The residue that stands out at this site is a glutamate on a helix of the target, a negative charge beside small and greasy neighbours. The target is the phosphocarrier protein HPr from Clostridiaceae, and the binder is a nanobody. Structures and binding outcomes on this page are all computed; none is measured.

Target sequence: MVEWEYTIQDPEGLHARPASKLVMKAMKFSSDIRVSLYQNSADAKNILEVMALGAGRNDKILVRASGEDEEEALEAVKQVLAQENDLNP

Starting binder sequence: EVQLVESGGGLVQAGESLRLSCAASGSDFSRQIYGWYRQPPGKQREGVAAIGSGGKAFYAESVKGRFAISKANAKNTVYLQMNSLRPEDTAVYYCKVNVKIREYWGQGTQVTVSS

Folding the sequences together gives this model.
């Protein structure tokens, strides 16, 4: 099990575009991937749950990956989320 | 111990409505994410709807405009109103709540829609 804390920089939060990119990337891995905010968590492979999490600007989320490919999964998620905050198309 | 109990399933004809209920016990989950999932015969479980702590709802495209998820926080219960039902909505419906690193599932309620 590996984890990473990240503070959302995007003014719109974890809205539809970055949420979709996260889900699409997470689905490529066999690991269980979770995004937590306070007492809530979302399965990173379910777009409905990720959207329902409601992570906004300045919210600190915890990303947790657990499985055979957990390190690769976490690294891929970091790249998706960090690149979205840079807004570097 | 967290328990989720679904009810309200049954056999209905196409075009009819059903309301599913999911009663949560073992803790106050009013601020948690709830979801409804379904498993059609011979297929994988798929997400149907989710509702966040602020009450904002999200839906699978296949049910958008026909299904509505809602919460009654005072009753610790989540509902799925299913209107204009179609035979392809036939499935076992499950509710789910996420609490930190854990997820909890109900046992499921069968919905069968005949043409």
């Amino acid at each position: 099990m590996v984890e990473w804390e990240y503070t959302i920089q995007d003014p719109e939060g974890l809205h539809a575009r970055p949420a979709s990119k996260l889900v699409m990337k997470a689905m490529k891995f066999s690991s269980d991937i979770r995004v937590s905010l306070y007492q809530n968590s979302a399965d990173a492979k379910n777009i409905l749950e990720v959207m329902a999490l409601g992570a906004g600007r300045n919210d600190k989320i915890l990303v947790r990956a657990s499985g055979e490919d957990e390190e690769e999964a976490l690294e891929a998620v970091k790249q998706v989320l960090a690149q979205e905050n840079d807004l570097n198309p | 111990e967290v328990q989720l109990v679904e009810s309200g399933g049954g056999l209905v004809q196409a075009g009819e409505s059903l309301r599913l209920s999911c009663a949560a016990s073992g803790s106050d989950f009013s601020r948690q994410i709830y979801g409804w999932y379904r498993q059609p015969p011979g297929k994988q479980r798929e997400g149907v709807a989710a509702i966040g702590s602020g009450g904002k709802a999200f839906y699978a495209e296949s049910v958008k405009g026909r299904f509505a998820i809602s919460k009654a926080n005072a009753k610790n219960t989540v509902y799925l109103q299913m209107n204009s039902l179609r035979p392809e909505d036939t499935a076992v419906y499950y509710c789910k709540v996420n609490v930190k690193i854990r997820e909890y599932w109900g046992q499921g309620t069968q919905v069968t829609v005949s043409s």

Binder residues are numbered straight along the chain, not by an antibody scheme. The glutamate is Glu49 of the target. Around it on the helices lie Leu48, Met51, Ala52 and Leu53, which are mostly apolar. Alongside runs a polar stretch, Gln39, Asn40 and Ser41, and further out sit two positive charges, Arg34 and Arg64.

In the starting model, the binder's Lys96 forms a salt bridge with Glu49, and its Tyr37 and Asn98 hydrogen-bond to the same residue. Phe58 and Ala50 of the binder cover the helix, Ile33 sits on Asn40, Ala52 and Leu53, and Glu103 pairs with Arg34. The backbones of Arg31, Ile33 and Lys100 hydrogen-bond to the polar stretch. Each mutant below is compared with the template, the best design so far, which at first is the starting binder.

## Mutant 1: Asn98 and Ile101

When you put serine in place of Asn98 and proline in place of Ile101 into the binder, predicted affinity for the target holds at about the template's level. The template stays as it is.

Both positions are in CDR3. Asn98 uses its side chain to hydrogen-bond to the backbone of the target's Ser41 and to Glu49, while Ile101 lies against Arg64. Ser98 keeps only a backbone-to-backbone bond with Ser41, and Pro101 has no steady contact. Serine is shorter than asparagine, which probably explains the lost reach to Glu49. Why these losses cost so little in the prediction is not clear from the contacts.

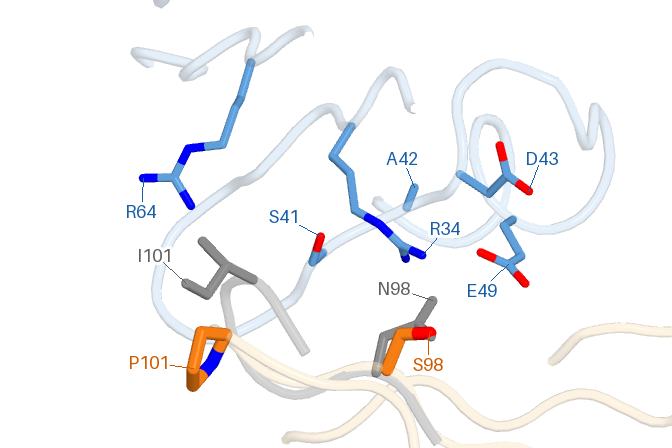
Serine in place of Asn98 and proline in place of Ile101, with the old side chains gray, the new ones orange and target residues including Ser41, Glu49 and Arg64 blue. These views use one predicted model apiece and draw its polar contacts as dashes; the text counts only contacts that most of the models share.

## Mutant 2: Ile33 and Lys100

The verdict on glutamine in place of Ile33 with threonine in place of Lys100 is unchanged binding, as far as the prediction can tell. The template stays.

Ile33, in CDR1, packs against the target's Asn40, Ala52 and Leu53, and its backbone bonds to Asn40. Gln33 gives up most of that, keeps Ala52, and gains a side-chain hydrogen bond to the backbone of Ser41. In CDR3, Thr100 keeps both backbone hydrogen bonds of Lys100, to Gln39 and Ser41. A plausible reading is that glutamine's polar group makes up for lost greasy contact, since position 33 lies between apolar and polar parts of the target.

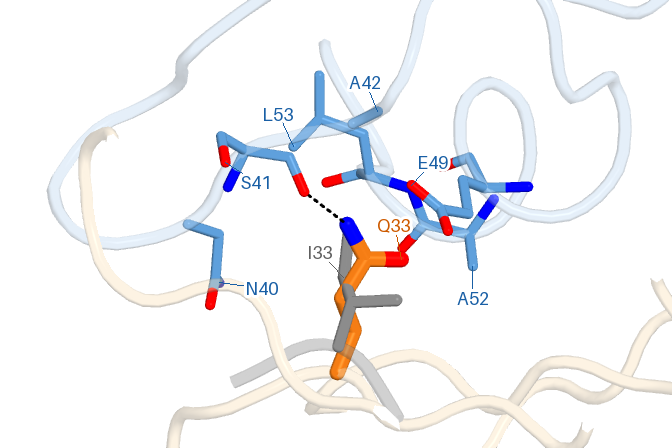
Glutamine in place of Ile33, shown with target residues Asn40, Ser41, Ala52 and Leu53.

## Mutant 3: Gly52

Introduce aspartate in place of Gly52 and what you get is no clear shift in predicted binding. The template stays.

Gly52 is in CDR2 and only grazes the target's Ala52. Asp52 rests against that alanine more fully, but a small apolar residue gives a negative charge nothing to pair with, which may be why the extra contact earns nothing. Elsewhere, Phe58 lets go of Leu48 while Glu103 settles closer to Arg34.

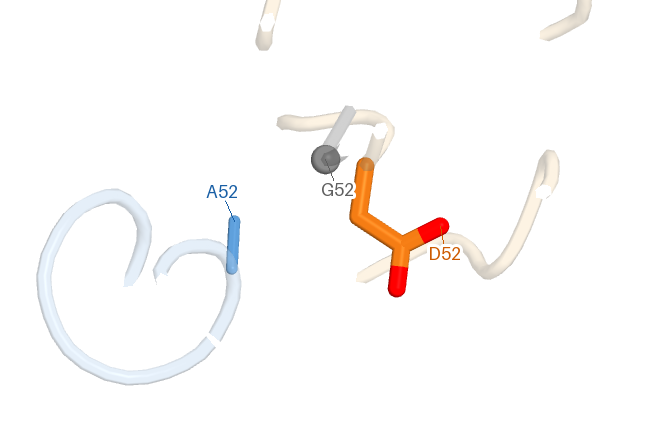
Aspartate in place of Gly52, shown with the target's Ala52.

## Mutant 4: Ala50 and Asn98

If tyrosine in place of Ala50 and lysine in place of Asn98 are introduced into the binder together, binding to the target is predicted to weaken by a large margin. The template stays.

In the template, Ala50 of CDR2 sits on the target's Leu48, and Asn98 holds Ser41 and Glu49. The model of this mutant does not settle on a reliable placement, so there are no new contacts to read. One possible cause is bulk, as tyrosine is far larger than alanine; another is the positive charge that replaces a neutral side chain at 98. The pair does not say which matters.

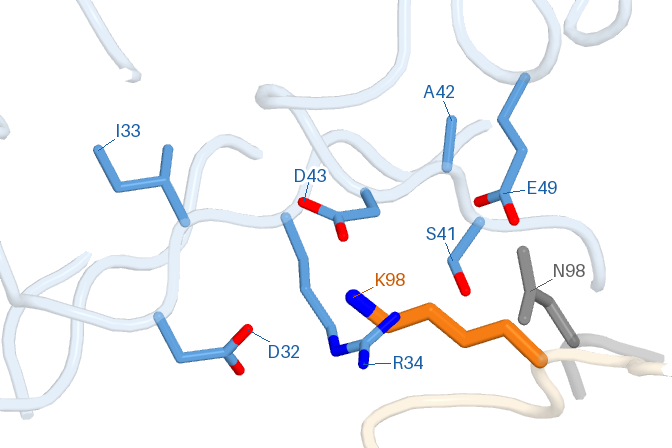
Lysine in place of Asn98, laid onto the earlier design's pose, with target residues including Arg34, Ser41 and Glu49.

## Mutant 5: Val99

When you put isoleucine in place of Val99 into the binder, predicted affinity for the target rises. This edit is carried forward, and the template now has Ile99.

Val99 is in CDR3 and only skims the target's Gln39, and Ile99 does the same. Nearby, Glu103 gains packing on Arg34, but Phe58 loses Leu48 and Lys96 loses its packing on Glu49. Isoleucine is slightly larger and just as apolar as valine, and the contacts do not explain the gain. Since this edit is made alone, though, the predicted improvement belongs to it.

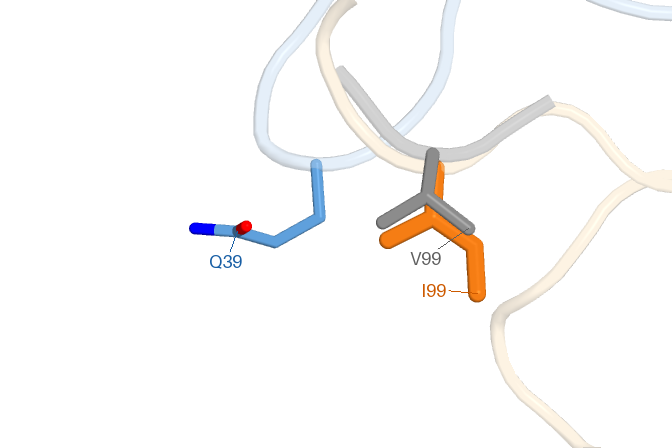
Isoleucine in place of Val99, shown with the target's Gln39.

## Mutant 6: Arg31 and Ala50

The verdict on asparagine in place of Arg31 with tyrosine in place of Ala50 is predicted binding much like the template's. Neither edit is kept.

Arg31, in CDR1, meets the target's Asn40 through its backbone, and Asn31 keeps that bond. Tyr50 does far more than Ala50: it covers Leu48, Glu49 and Ala52 and hydrogen-bonds to Glu49. The contacts do not explain why this richer set brings no gain. The result does show that a tyrosine at 50 can be accommodated here, which makes Lys98 the likelier culprit in the earlier failed pair, though the template has changed since.

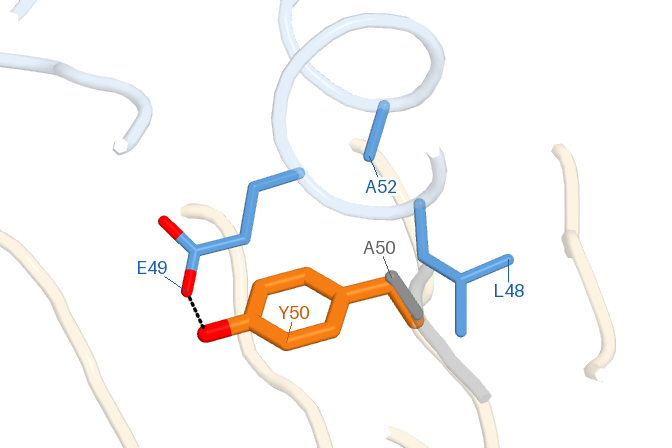
Tyrosine in place of Ala50, shown with target residues Leu48, Glu49 and Ala52.

## Mutant 7: Tyr59 and Ile101

Introduce aspartate in place of Tyr59 and glutamate in place of Ile101, and what you get is no clear shift in predicted binding. The template stays.

Tyr59, in CDR2, just reaches the target's Leu48, and so does Asp59. The visible change is at 101, where Glu101 forms a salt bridge with Arg64 and a hydrogen bond to Ser36. Opposite charges account for the new bridge, but not for the missing gain. Asp59 beside an apolar leucine could be offsetting it, which this pair cannot settle.

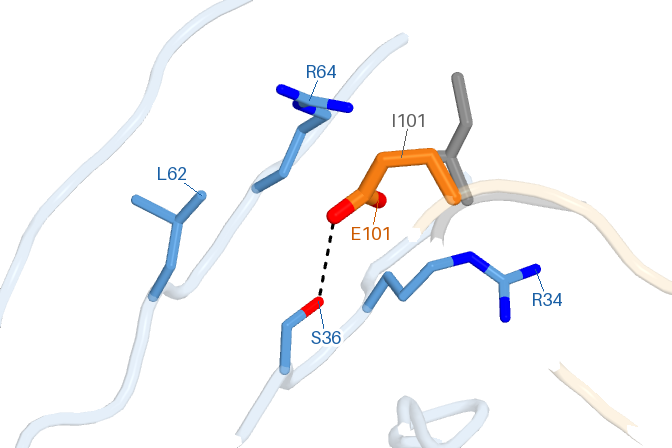
Glutamate in place of Ile101, shown with target residues Ser36 and Arg64 among others.

## Mutant 8: Asn98 and Lys100

If serine in place of Asn98 and glycine in place of Lys100 are introduced into the binder, binding to the target is predicted to weaken. The template stays.

Ser98 now only brushes the target's Arg34, Ser41 and Glu49, without the hydrogen bonds of Asn98. Gly100 keeps its backbone bond to Ser41 but loses both the backbone pairing with Gln39 and the packing on it. Both replacements are smaller, so lost reach is a reasonable explanation. Serine at 98 passes without a drop in the first mutant, which points towards glycine, but the partner edits and templates differ.

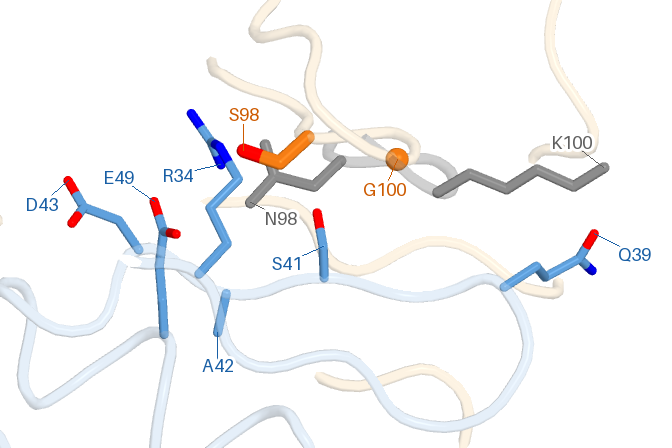
Serine in place of Asn98 and glycine in place of Lys100, shown with target residues including Gln39, Ser41 and Glu49.

## Mutant 9: Ile33 and Lys100

When you put proline in place of Ile33 and leucine in place of Lys100 into the binder, predicted affinity for the target rises. Both edits are carried forward, so the template now has Pro33, Ile99 and Leu100.

Pro33 still packs against the target's Asn40 and Ala52 but no longer touches Leu53. Leu100 repeats what Lys100 does: backbone hydrogen bonds to Gln39 and Ser41, and packing on Gln39. With no contact gained, the contacts leave the improvement unexplained, and it belongs to the pair. What they do suggest is that the lysine's charge at 100 is not needed.

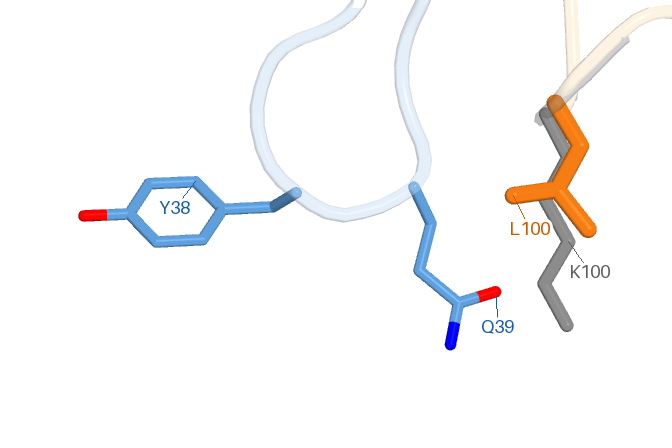
Leucine in place of Lys100, shown with target residues Tyr38 and Gln39.

## Mutant 10: Phe58 and Lys96

The verdict on threonine in place of Phe58 with tyrosine in place of Lys96 is strongly reduced binding, by prediction. The template stays.

Phe58, in CDR2, packs on the target's Met51 and Ala52, and Lys96, in CDR3, forms the salt bridge with Glu49. The mutant has no dependable modelled position on the target. Threonine is small and partly polar where the helix is greasy, and tyrosine has no positive charge to offer Glu49, so either loss could plausibly hurt. The pair does not separate them.

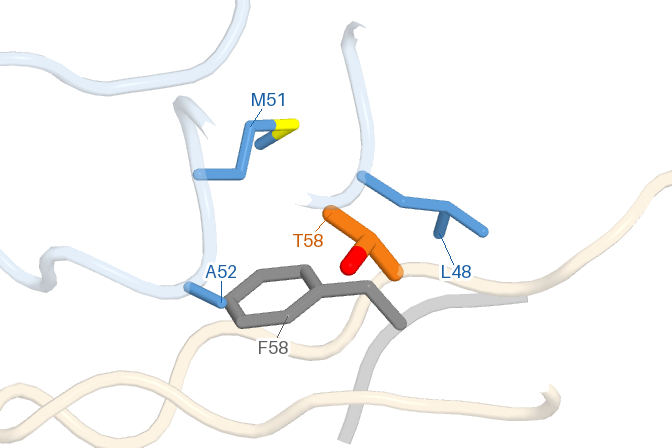
Threonine in place of Phe58, shown with target residues Leu48, Met51 and Ala52.

## Mutant 11: Phe58

Introduce valine in place of Phe58 and what you get is a predicted decline in binding. The template stays.

Val58 touches the target's Leu48 and Met51 but gives up Ala52. It is still apolar, so greasiness alone does not seem to be enough; valine is smaller and lacks the aromatic ring, and probably covers the helix less well. This edit stands alone, so the drop can be assigned to position 58.

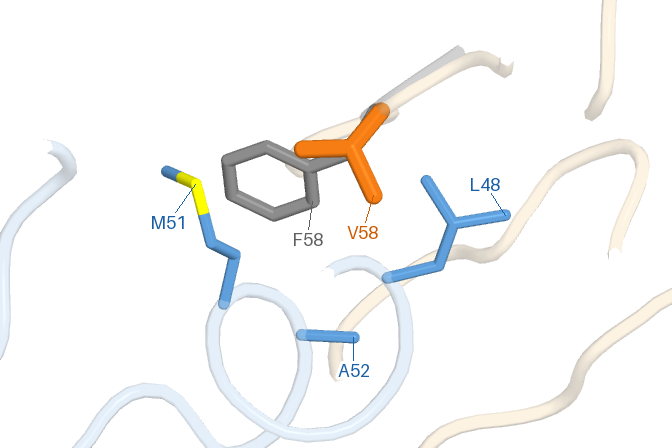
Valine in place of Phe58, shown with target residues Leu48, Met51 and Ala52.

## Mutant 12: Gln32 and Ser53

If arginine in place of Gln32 and alanine in place of Ser53 are introduced into the binder, binding to the target is predicted to improve. Both edits are carried forward, and the template gains Arg32 and Ala53.

Gln32, in CDR1, barely meets the target's Asn40. Arg32 hydrogen-bonds to both Gln39 and Asn40, as might be expected of a longer side chain facing polar residues. In CDR2, Ala53 grazes Ala52 just as Ser53 does. The new bonds make Arg32 look like the source of the gain, but the pair alone does not prove it.

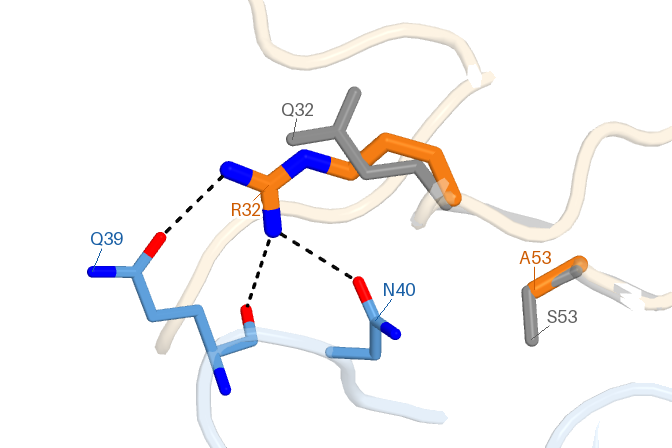
Arginine in place of Gln32 and alanine in place of Ser53, shown with target residues Gln39 and Asn40.

## Mutant 13: Arg32 and Phe58

When you put tyrosine in place of Arg32 and leucine in place of Phe58 into the binder, predicted affinity for the target falls sharply. The template stays.

Arg32 holds the target's Gln39 and Asn40, and Phe58 covers Met51 and Ala52. The model finds no trustworthy arrangement for the mutant. Leucine, like valine, is apolar but has no ring, so its part in the fall fits the earlier result at 58. Tyrosine at 32 may contribute too.

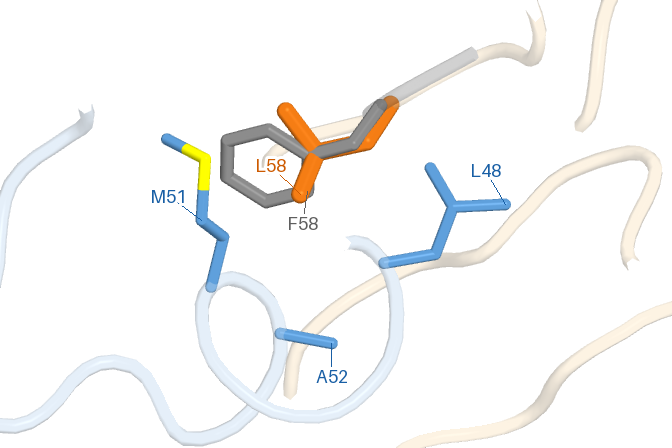
Leucine in place of Phe58, shown with target residues Leu48, Met51 and Ala52.

## Mutant 14: Arg31

The verdict on isoleucine in place of Arg31 is unchanged binding, within what the prediction can resolve. The template stays.

Ile31 keeps the backbone hydrogen bond to the target's Asn40. Swapping a charged side chain for an apolar one makes no clear difference, presumably because the backbone does the work here.

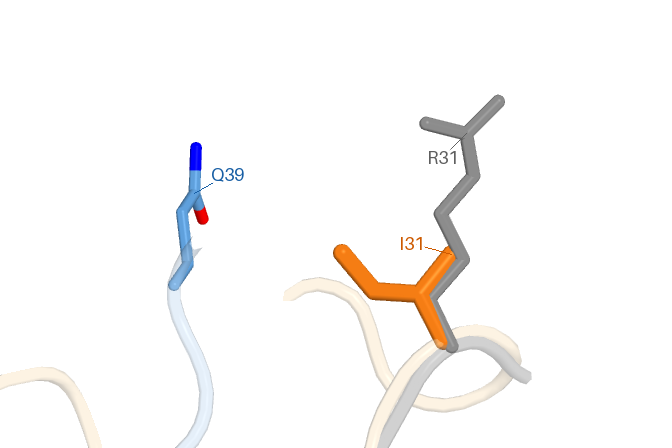
Isoleucine in place of Arg31, shown with the target's Gln39.

## Mutant 15: Arg31 and Asn98

Introduce serine in place of both Arg31 and Asn98, and what you get is no clear shift in predicted binding. The template stays.

Ser31 again keeps the backbone bond to the target's Asn40. Ser98 loses the bonds to Glu49 and to the backbone of Ser41, stays packed on Ser41, and gains a hydrogen bond to Arg34. That new polar partner may offset part of the loss, even though Lys96 now lies close to the like-charged Arg34.

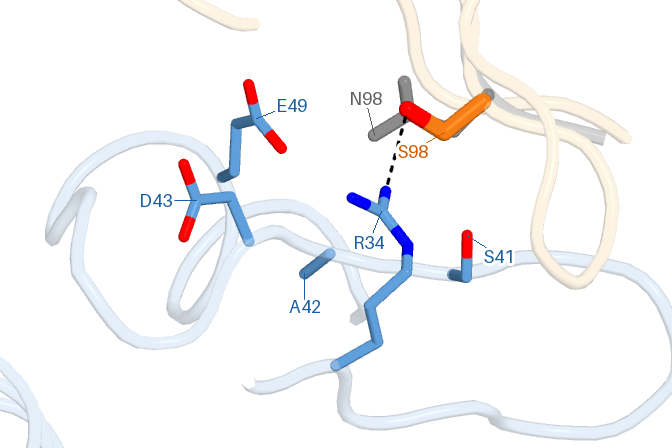
Serine in place of Asn98, shown with target residues including Arg34, Ser41 and Glu49.

## Mutant 16: Pro33 and Tyr59

If aspartate in place of Pro33 and leucine in place of Tyr59 are introduced into the binder, binding to the target is predicted to weaken greatly. The template stays.

Pro33 packs on the target's Asn40 and Ala52, and Tyr59 only skims Leu48. The mutant's placement on the target cannot be modelled with any certainty. Uncharged glutamine is tolerated at 33 in an earlier pair, so the negative charge of aspartate, set against apolar Ala52, is a reasonable suspect. Leu59 is not ruled out.

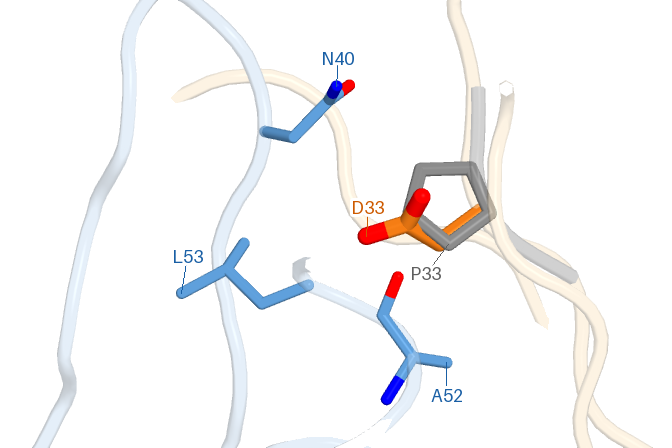
Aspartate in place of Pro33, laid onto the earlier design's pose, with target residues Asn40, Ala52 and Leu53.

## Mutant 17: Arg32

When you put glutamine in place of Arg32 into the binder, predicted affinity for the target holds about level. The template stays.

This edit restores the original residue while keeping Ala53. Gln32 loses the hydrogen bonds to the target's Gln39 and Asn40 and only skims Asn40. Bonds to polar residues at the edge of a site often replace bonds to water, which may be why they add little here. The earlier gain with Ala53 therefore cannot be credited to Arg32 with confidence.

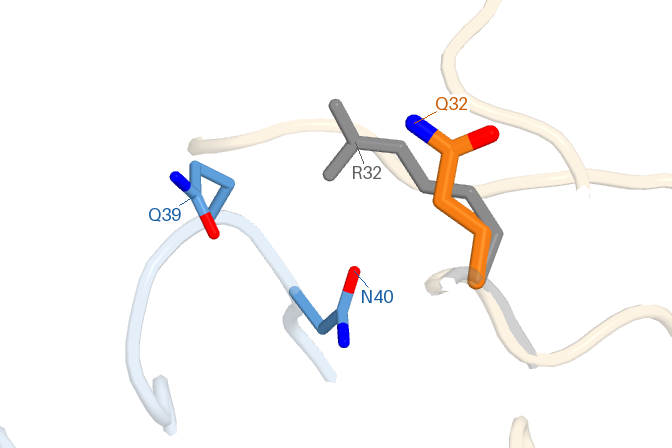
Glutamine in place of Arg32, shown with target residues Gln39 and Asn40.

## The final design

The best design is the template with Arg32, Pro33, Ala53, Ile99 and Leu100, and its predicted binding is far better than that of the starting binder.

Final binder sequence: EVQLVESGGGLVQAGESLRLSCAASGSDFSRRPYGWYRQPPGKQREGVAAIGAGGKAFYAESVKGRFAISKANAKNTVYLQMNSLRPEDTAVYYCKVNILIREYWGQGTQVTVSS

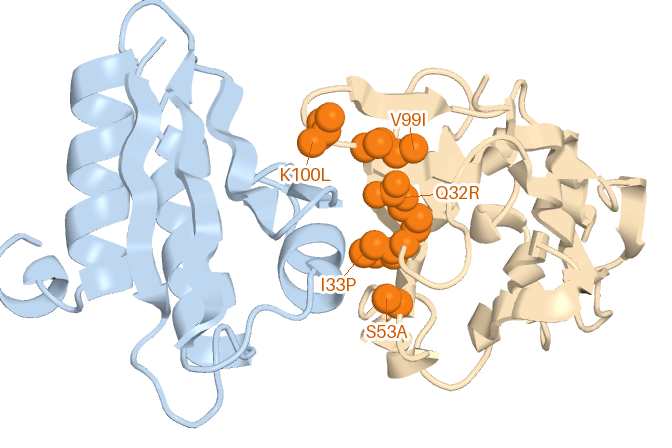
The whole final complex, with the target pale blue, the binder pale orange and the side chains that differ from the start shown as orange spheres.

## What this target wants from a binder

The predictions favor a large aromatic side chain at 58, against the target's Met51 and Ala52. Valine alone weakens predicted binding, and threonine and leucine both appear in pairs that fail badly. They also favor keeping Lys96 opposite Glu49, though its only replacement, tyrosine, is tried alongside a change at 58. Tyr37, which bonds to Asn46 and Glu49, and Glu103, which pairs with Arg34, look useful in the model but are never varied.

At 98, asparagine makes the fullest contacts. Serine is tolerated in two pairs and appears in one that weakens, while lysine appears only in a pair that fails badly, so a positive charge there is best avoided. At 100, the backbone bonds to Gln39 and Ser41 matter more than the side chain's charge: threonine and leucine both serve, and glycine is a doubtful choice. At 33, proline or another uncharged residue suits the surface better than aspartate seems to.

Position 31 is free to vary, since its backbone makes the contact. Position 32 accepts arginine or glutamine, with tyrosine suspect. Isoleucine at 99 is a clear predicted gain by itself, even though its contacts do not show why. The wider lesson is that added contacts are a weak guide here: Tyr50 and Glu101 both make more of them, and neither pair improves the prediction.